The surface covered by the binder combines a strand, the face of a helix, a proline-rich stretch and nearby loops of an OmpA-like domain-containing protein from Rhodospirillales. The binder is a 65-residue minibinder with two helices. Each design is compared with the reference, the best design up to that point. All structures and binding outcomes here are computed, not measured.

Target sequence: MRRRTLFAAAPILLAAACTSAPPPLPPIAVFFTADSATLEPEALEVVAGAAQRAKATTGPVLVLGFAGPAGGVAYNVALSEARAQQVSDQLVRNGVARERIRIIPRGPVPFESIATESRRVEIRIDG

Starting binder, the first reference: MYSEEEKLLLKEFRASLRQFEAYMQRLKEQGESDEEIESAEKAKEKFKKEWIDFFRERFKRRFLQ

A model of the two together, with the target as the first chain:
């Protein structure tokens, strides 16, 4: 049985005027277990897909490394850099020109962030 | 019929889901806390929602109001 909707107020009409723009692509994320910078087989598959998309473009390929919370910051930053470097090297092995790849540190994530979010590398391909 | 762009994006989505499942299995095998495993599950559900919302907006003609 169909449910009747409540009447919506005028503010929704302003949002409708911006519907012509396509949404941005979600970022490609690569995950690591604790204290590891090893690309597991499933992560290699994700990186290969990213490389395929990157080869269809000519712009920069951004590799964002995320670090864990404070209290070991130097270690966590070094680990995030190692992870980003592993992803970058794998992109090159998959045919992405090294000069297109830029590693961008994103610094420590806030304490209340999900722990999985602090153990990731993001790949962004803008075009 | 799916466009070539749509096929590529679906392939990327499926590969990312496989990565999440393998990652969560490794956390369990490594004896990570229940809190860590639940954190990974929440990240997976957030990821799925983001991609589903993206597909709905990008390919609107496939989802009738």
């Amino acid at each position: 049985m169909r449910r009747r909707t409540l009447f919506a107020a005028a503010p929704i009409l302003l949002a409708a005027a911006c519907t012509s723009a396509p949404p941005p692509l979600p970022p490609i994320a690569v995950f690591f277990t604790a204290d590891s910078a090893t690309l597991e087989p499933e992560a290699l598959e994700v990186v290969a897909g990213a490389a395929q998309r990157a080869k269809a473009t000519t712009g920069p390929v951004l590799v964002l490394g995320f670090a864990g919370p404070a209290g070991g910051v130097a270690y966590n930053v070094a680990l995030s850099e190692a992870r980003a470097q592993q992803v970058s090297d794998q992109l090159v092995r998959n045919g992405v020109a090294r000069e297109r790849i830029r590693i961008i540190p994103r610094g420590p994530v806030p304490f209340e962030s999900i722990a999985t979010e602090s153990r990731r590398v993001e790949i962004r391909i803008d075009g | 019929m799916y466009s070539e762009e749509e096929k590529l994006l679906l392939k990327e989505f499926r590969a990312s889901l496989r990565q999440f499942e393998a990652y969560m299995q490794r956390l369990k095998e490594q004896g990570e806390s229940d809190e860590e495993i639940e954190s990974a599950e929440k990240a997976k559900e957030k990821f799925k929602k983001e991609w589903i919302d993206f597909f709905r907006e990008r390919f609107k003609r496939r989802f009738l109001q």

If the binder takes glutamine in place of Phe20 and leucine in place of Arg26, its complex is predicted to form less readily. Gln20 still touches target Phe31, but without an aromatic ring, and Leu26 gives up salt bridges to target Glu40 and Glu42. Either loss could be responsible, and neither substitution is kept.

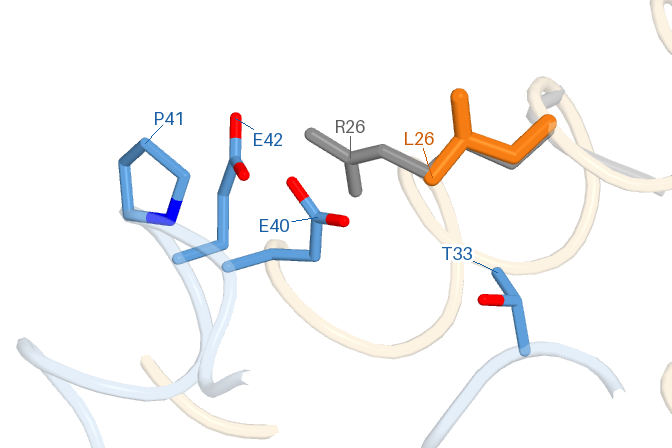
Leucine (new side chain, orange) in place of Arg26 (old, gray), beside target Thr33, Glu40 and Glu42 (blue). In every panel, a dashed line is a polar contact in that particular model; the text counts only contacts that most of the models share.

For asparagine in place of Gln19, the model indicates impaired binding. Gln19, in the first helix, hydrogen-bonds to the backbone of target Ala29 and Phe31 and packs between strand and helix. Asparagine, one carbon shorter, loses the Ala29 bond and the packing on Val30 and Phe31, suggesting that reach matters. Gln19 stays.

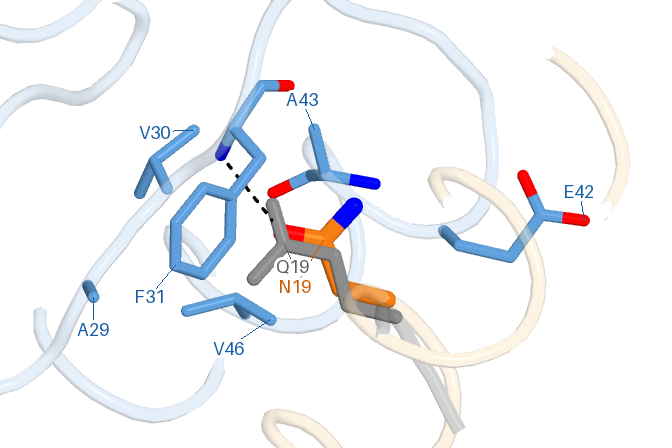
Asparagine in place of Gln19, with target Ala29, Val30, Phe31 and Val46.

With glutamate in place of Arg18, predicted engagement is comparable to the reference, which stands. The salt bridge to target Glu45 disappears and the new side chain only grazes Glu42, so that charge pair seems to contribute little.

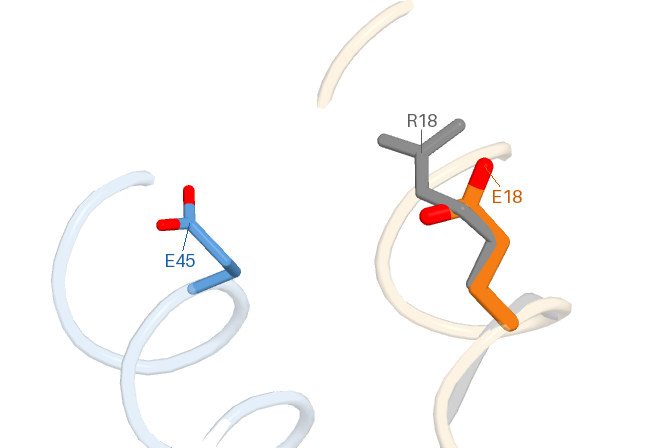
Glutamate in place of Arg18, near target Glu45.

Given proline in place of Asp34, the complex is expected to form about as readily. Neither residue makes lasting contact with the target from this position in the second helix, and the reference is unchanged.

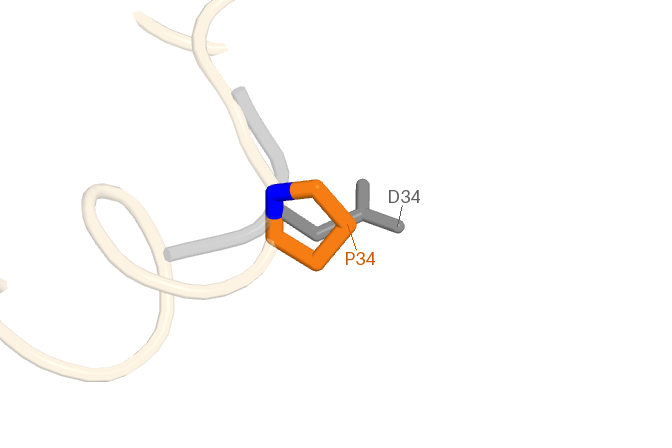
Proline in place of Asp34, with no target residue close enough to draw.

Modelling tyrosine in place of Phe20 and methionine in place of Ala43 gives improved binding. Tyr20 keeps a ring against target Phe31. Where alanine reached only target Thr116, the long, flexible Met43 also meets Phe31, Glu117 and Arg120. Filling this space plausibly helps, although neither substitution is tested alone. Both enter the reference.

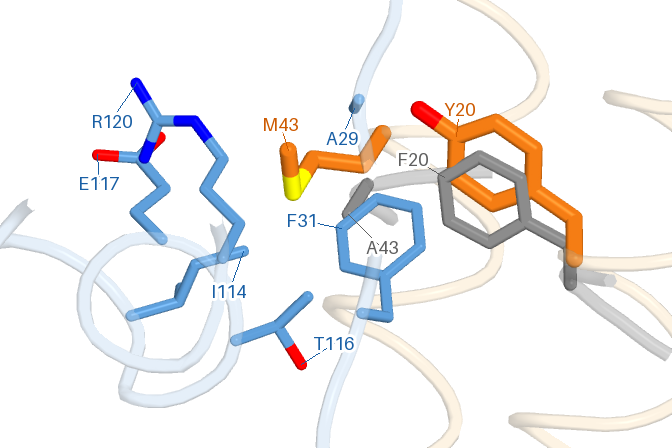
Methionine in place of Ala43 and tyrosine in place of Phe20, with target Phe31, Thr116, Glu117 and Arg120.

The combination of methionine in place of Leu8, asparagine in place of Gln19 and phenylalanine in place of Arg26 reduces predicted engagement. Met8 keeps leucine's contacts, while Phe26 trades its salt bridges for packing on target Thr33 and Ala34. Asn19 again loses target Ala29 and Val30 and, having done worse alone, is the likeliest cause. None is retained.

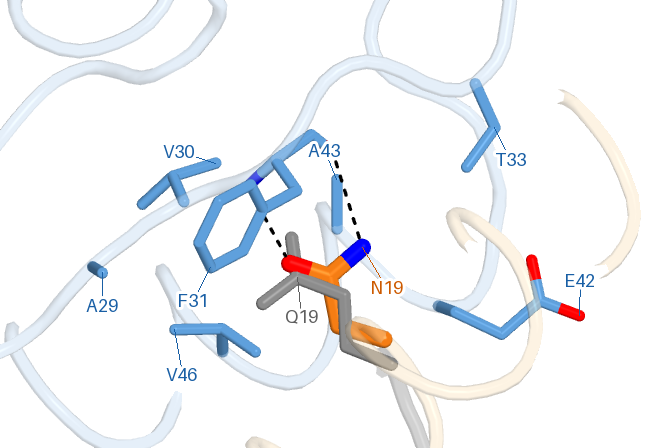
Asparagine in place of Gln19, with target Ala29, Val30, Phe31 and Glu42.

If the binder carries arginine in place of Gln30, glutamine in place of Glu32 and valine in place of Glu50, the modelled complex forms less readily. Arg30 still lies against target Thr33, and Val50 gains packing on target Pro26. Neutral Gln32 loses the loop's salt bridge to target Arg119, but binder Glu36 forms one instead, so the contacts offer no clear explanation. The reference holds.

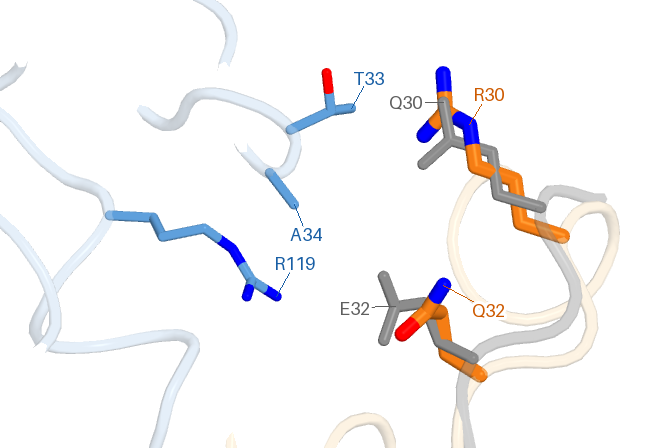
Arginine in place of Gln30 and glutamine in place of Glu32, near target Thr33, Ala34 and Arg119.

For leucine in place of Glu12, tryptophan in place of Arg26 and lysine in place of Ser39, the model indicates improved binding. Leu12 settles on target Ile28, Val46, Gly49 and Ala50, a nonpolar patch suited to a hydrophobic side chain, while binder Glu5 takes over the salt bridge to target Arg53. Trp26 exchanges its predecessor's salt bridges for packing on target Ala34 and Arg119, and Lys39 touches target Ile114 as serine did. The added burial probably helps, though no one substitution can be credited. All three are carried forward.

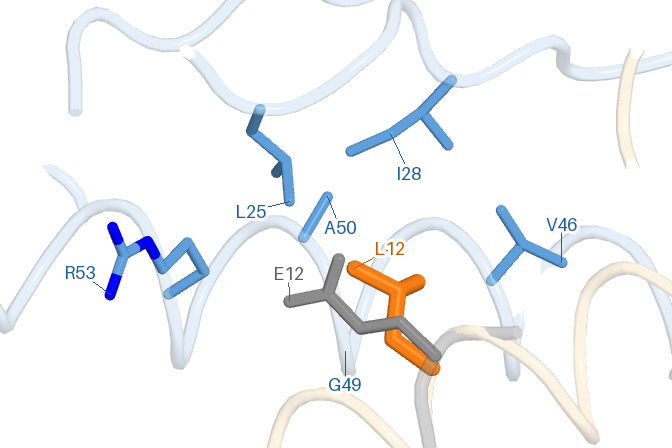
Leucine in place of Glu12, with target Ile28, Val46, Gly49, Ala50 and Arg53.

Arginine in place of Met43 leaves predicted engagement comparable to the reference. It preserves packing on target Phe31 and forms a salt bridge with Glu117, but brings positive charge close to Arg120. These effects may cancel, and Met43 remains.

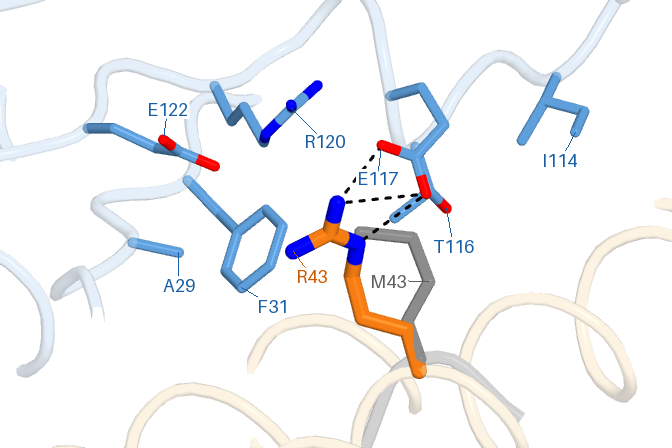
Arginine in place of Met43, with target Phe31, Glu117 and Arg120.

With asparagine in place of Glu5, arginine in place of Leu12 and asparagine in place of Ser16, the complex is predicted to form far less readily. No reliable pose emerges, so new contacts cannot be read. Arg12 would bring charge to the nonpolar patch beside target Arg53, and Asn5 would forfeit the salt bridge to that residue. The design is dropped.

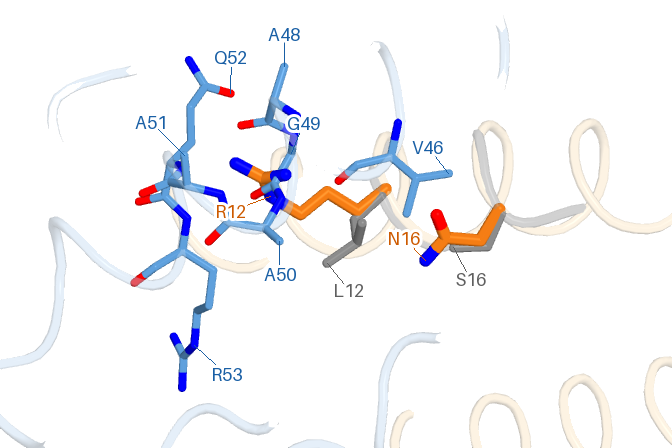
Arginine in place of Leu12 and asparagine in place of Ser16, laid onto the reference pose near target Val46, Ala50 and Arg53.

Modelling glutamate in place of Leu9, asparagine in place of Ala22 and methionine in place of Glu57 gives greatly impaired binding. Glu9 swaps packing on target Arg53 for a salt bridge, while binder Glu5 loses its own. Asn22 adds a hydrogen bond to target Glu42, and Met57 stays against target Pro23. These modest shifts do not account for so large a decline, and none of the substitutions is kept.

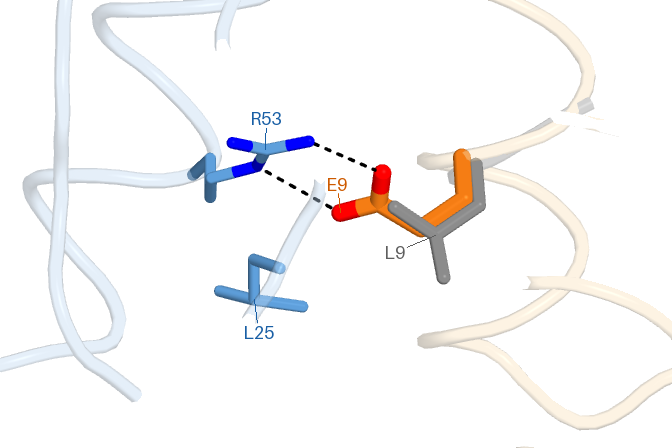
Glutamate in place of Leu9, near target Leu25 and Arg53.

Tryptophan in place of Phe54 improves predicted engagement. Phenylalanine packed along target Pro23 to Pro26. The larger indole still covers Pro23, Leu25 and Pro26, reaches Gly127, and adds hydrogen bonding to the backbone of Pro23 and Pro24. A broad ring with a hydrogen-bond donor seems to suit this stretch, since prolines offer carbonyls but no backbone NH. This design becomes the reference.

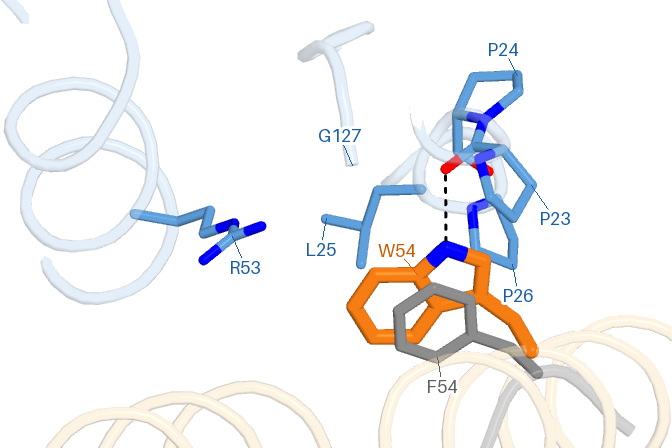
Tryptophan in place of Phe54, with target Pro23, Pro24, Leu25, Pro26 and Gly127.

If the binder takes methionine in place of Gln19 and isoleucine in place of Glu36, its complex is expected to form about as readily. Met19 loses the backbone hydrogen bonds but keeps all of glutamine's packing, and Ile36 rests on target Thr116 instead of hydrogen-bonding to it. Set beside asparagine, this suggests that filling the site at position 19 may matter more than polarity. The reference stands.

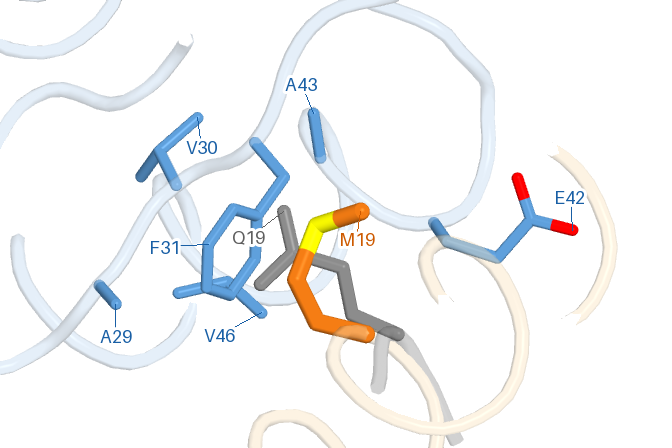
Methionine in place of Gln19, with target Val30, Phe31, Ala43 and Val46.

For phenylalanine in place of Ala15, the model indicates essentially unaltered binding. The ring touches target Glu45 and Val46, just as alanine does, so its bulk finds no new partner. Ala15 stays.

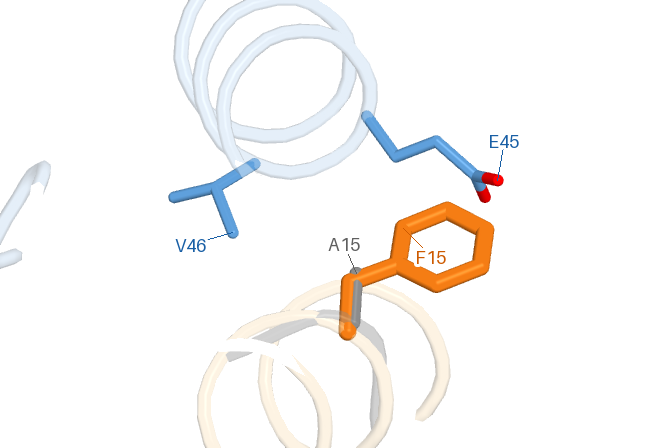
Phenylalanine in place of Ala15, beside target Glu45 and Val46.

Together, glutamate in place of Leu12, isoleucine in place of Gln19 and glutamine in place of Lys39 sharply reduce predicted engagement. The model finds no dependable pose. Leucine's nonpolar packing, glutamine's backbone bonds and a salt bridge that Lys39 now makes with target Glu117 are all at stake. The starting binder docked with Glu12, so the branched Ile19 or the accumulated losses may be to blame. None is adopted.

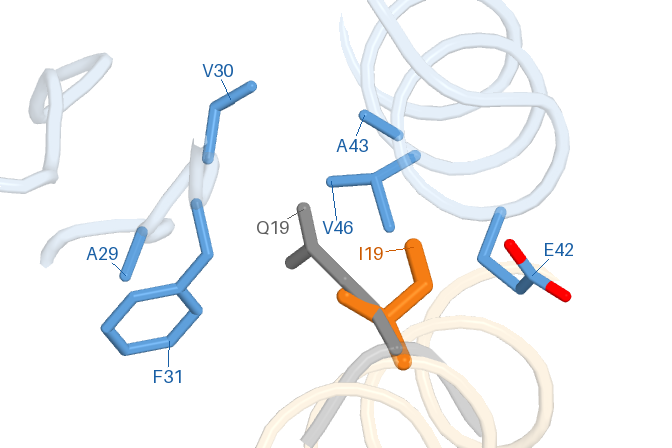
Isoleucine in place of Gln19, laid onto the reference pose with target Ala29, Val30, Phe31 and Val46.

Given lysine in place of Arg18, the modelled complex forms about as readily. Lysine preserves the salt bridge to target Glu45 and adds packing on Glu42. As with glutamate, the position appears tolerant, and Arg18 remains.

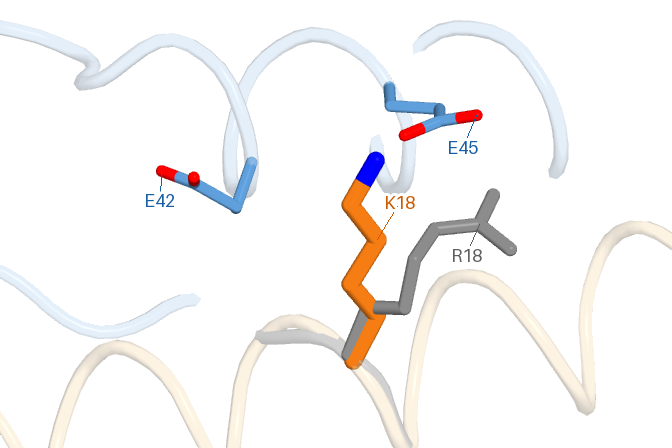
Lysine in place of Arg18, near target Glu42 and Glu45.

Modelling glycine in place of Glu36 and leucine in place of Met43 gives impaired binding. Gly36 loses hydrogen bonding to target Thr116 and may loosen the helix, while the shorter Leu43 only brushes target Phe31 and Thr116. Since Ile36 was tolerated without that bonding, lost packing or helix stability is the likelier cause. The reference holds.

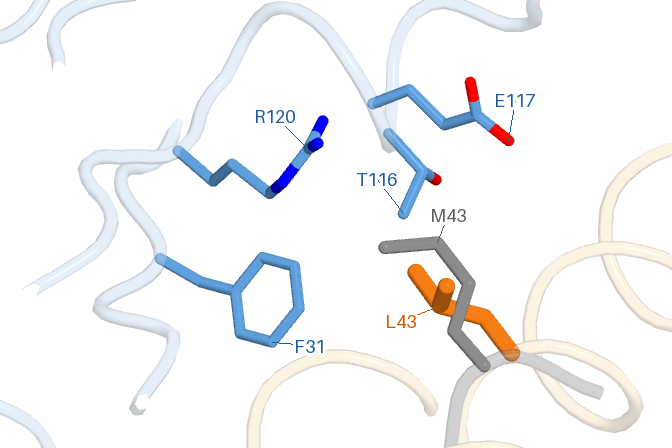
Leucine in place of Met43, with target Phe31, Thr116, Glu117 and Arg120.

The best design overall carries Leu12, Tyr20, Trp26, Lys39, Met43 and Trp54. It is predicted to bind far better than the starting binder, with a confidently modelled interface.

Its sequence: MYSEEEKLLLKLFRASLRQYEAYMQWLKEQGESDEEIEKAEKMKEKFKKEWIDWFRERFKRRFLQ

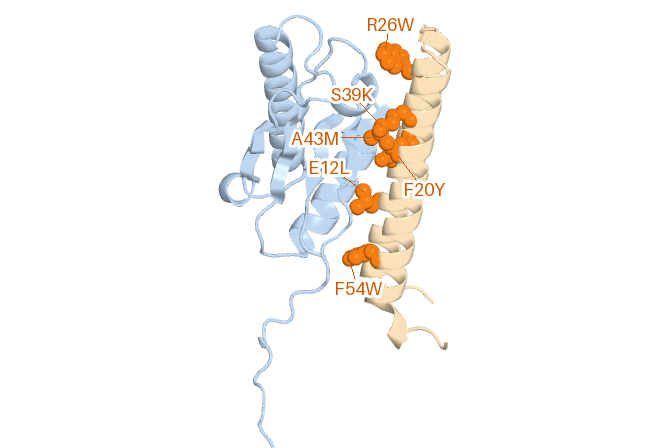
The final complex, with the target pale blue, the binder pale orange and the substituted side chains as orange spheres.

For this target, the predictions favor broad packing supported by polar contacts. The clearest preferences are tryptophan at binder position 54, along the target's prolines, and a long, unbranched side chain such as glutamine at 19, between target strand and helix. Evidence from combined substitutions favors leucine at 12 on the patch around target Ile28 and Val46, and tryptophan at 26 against target Thr33, Ala34 and Arg119. Target Phe31 is best served by aromatic residues at binder positions 20 and 23, the latter never varied, and a long side chain at 43. Binder positions 15, 18 and 34 tolerate the changes tried. The predictions argue against asparagine at 19 and, less directly, against charge at 9 or 12, isoleucine at 19, and shortening 36 and 43 together.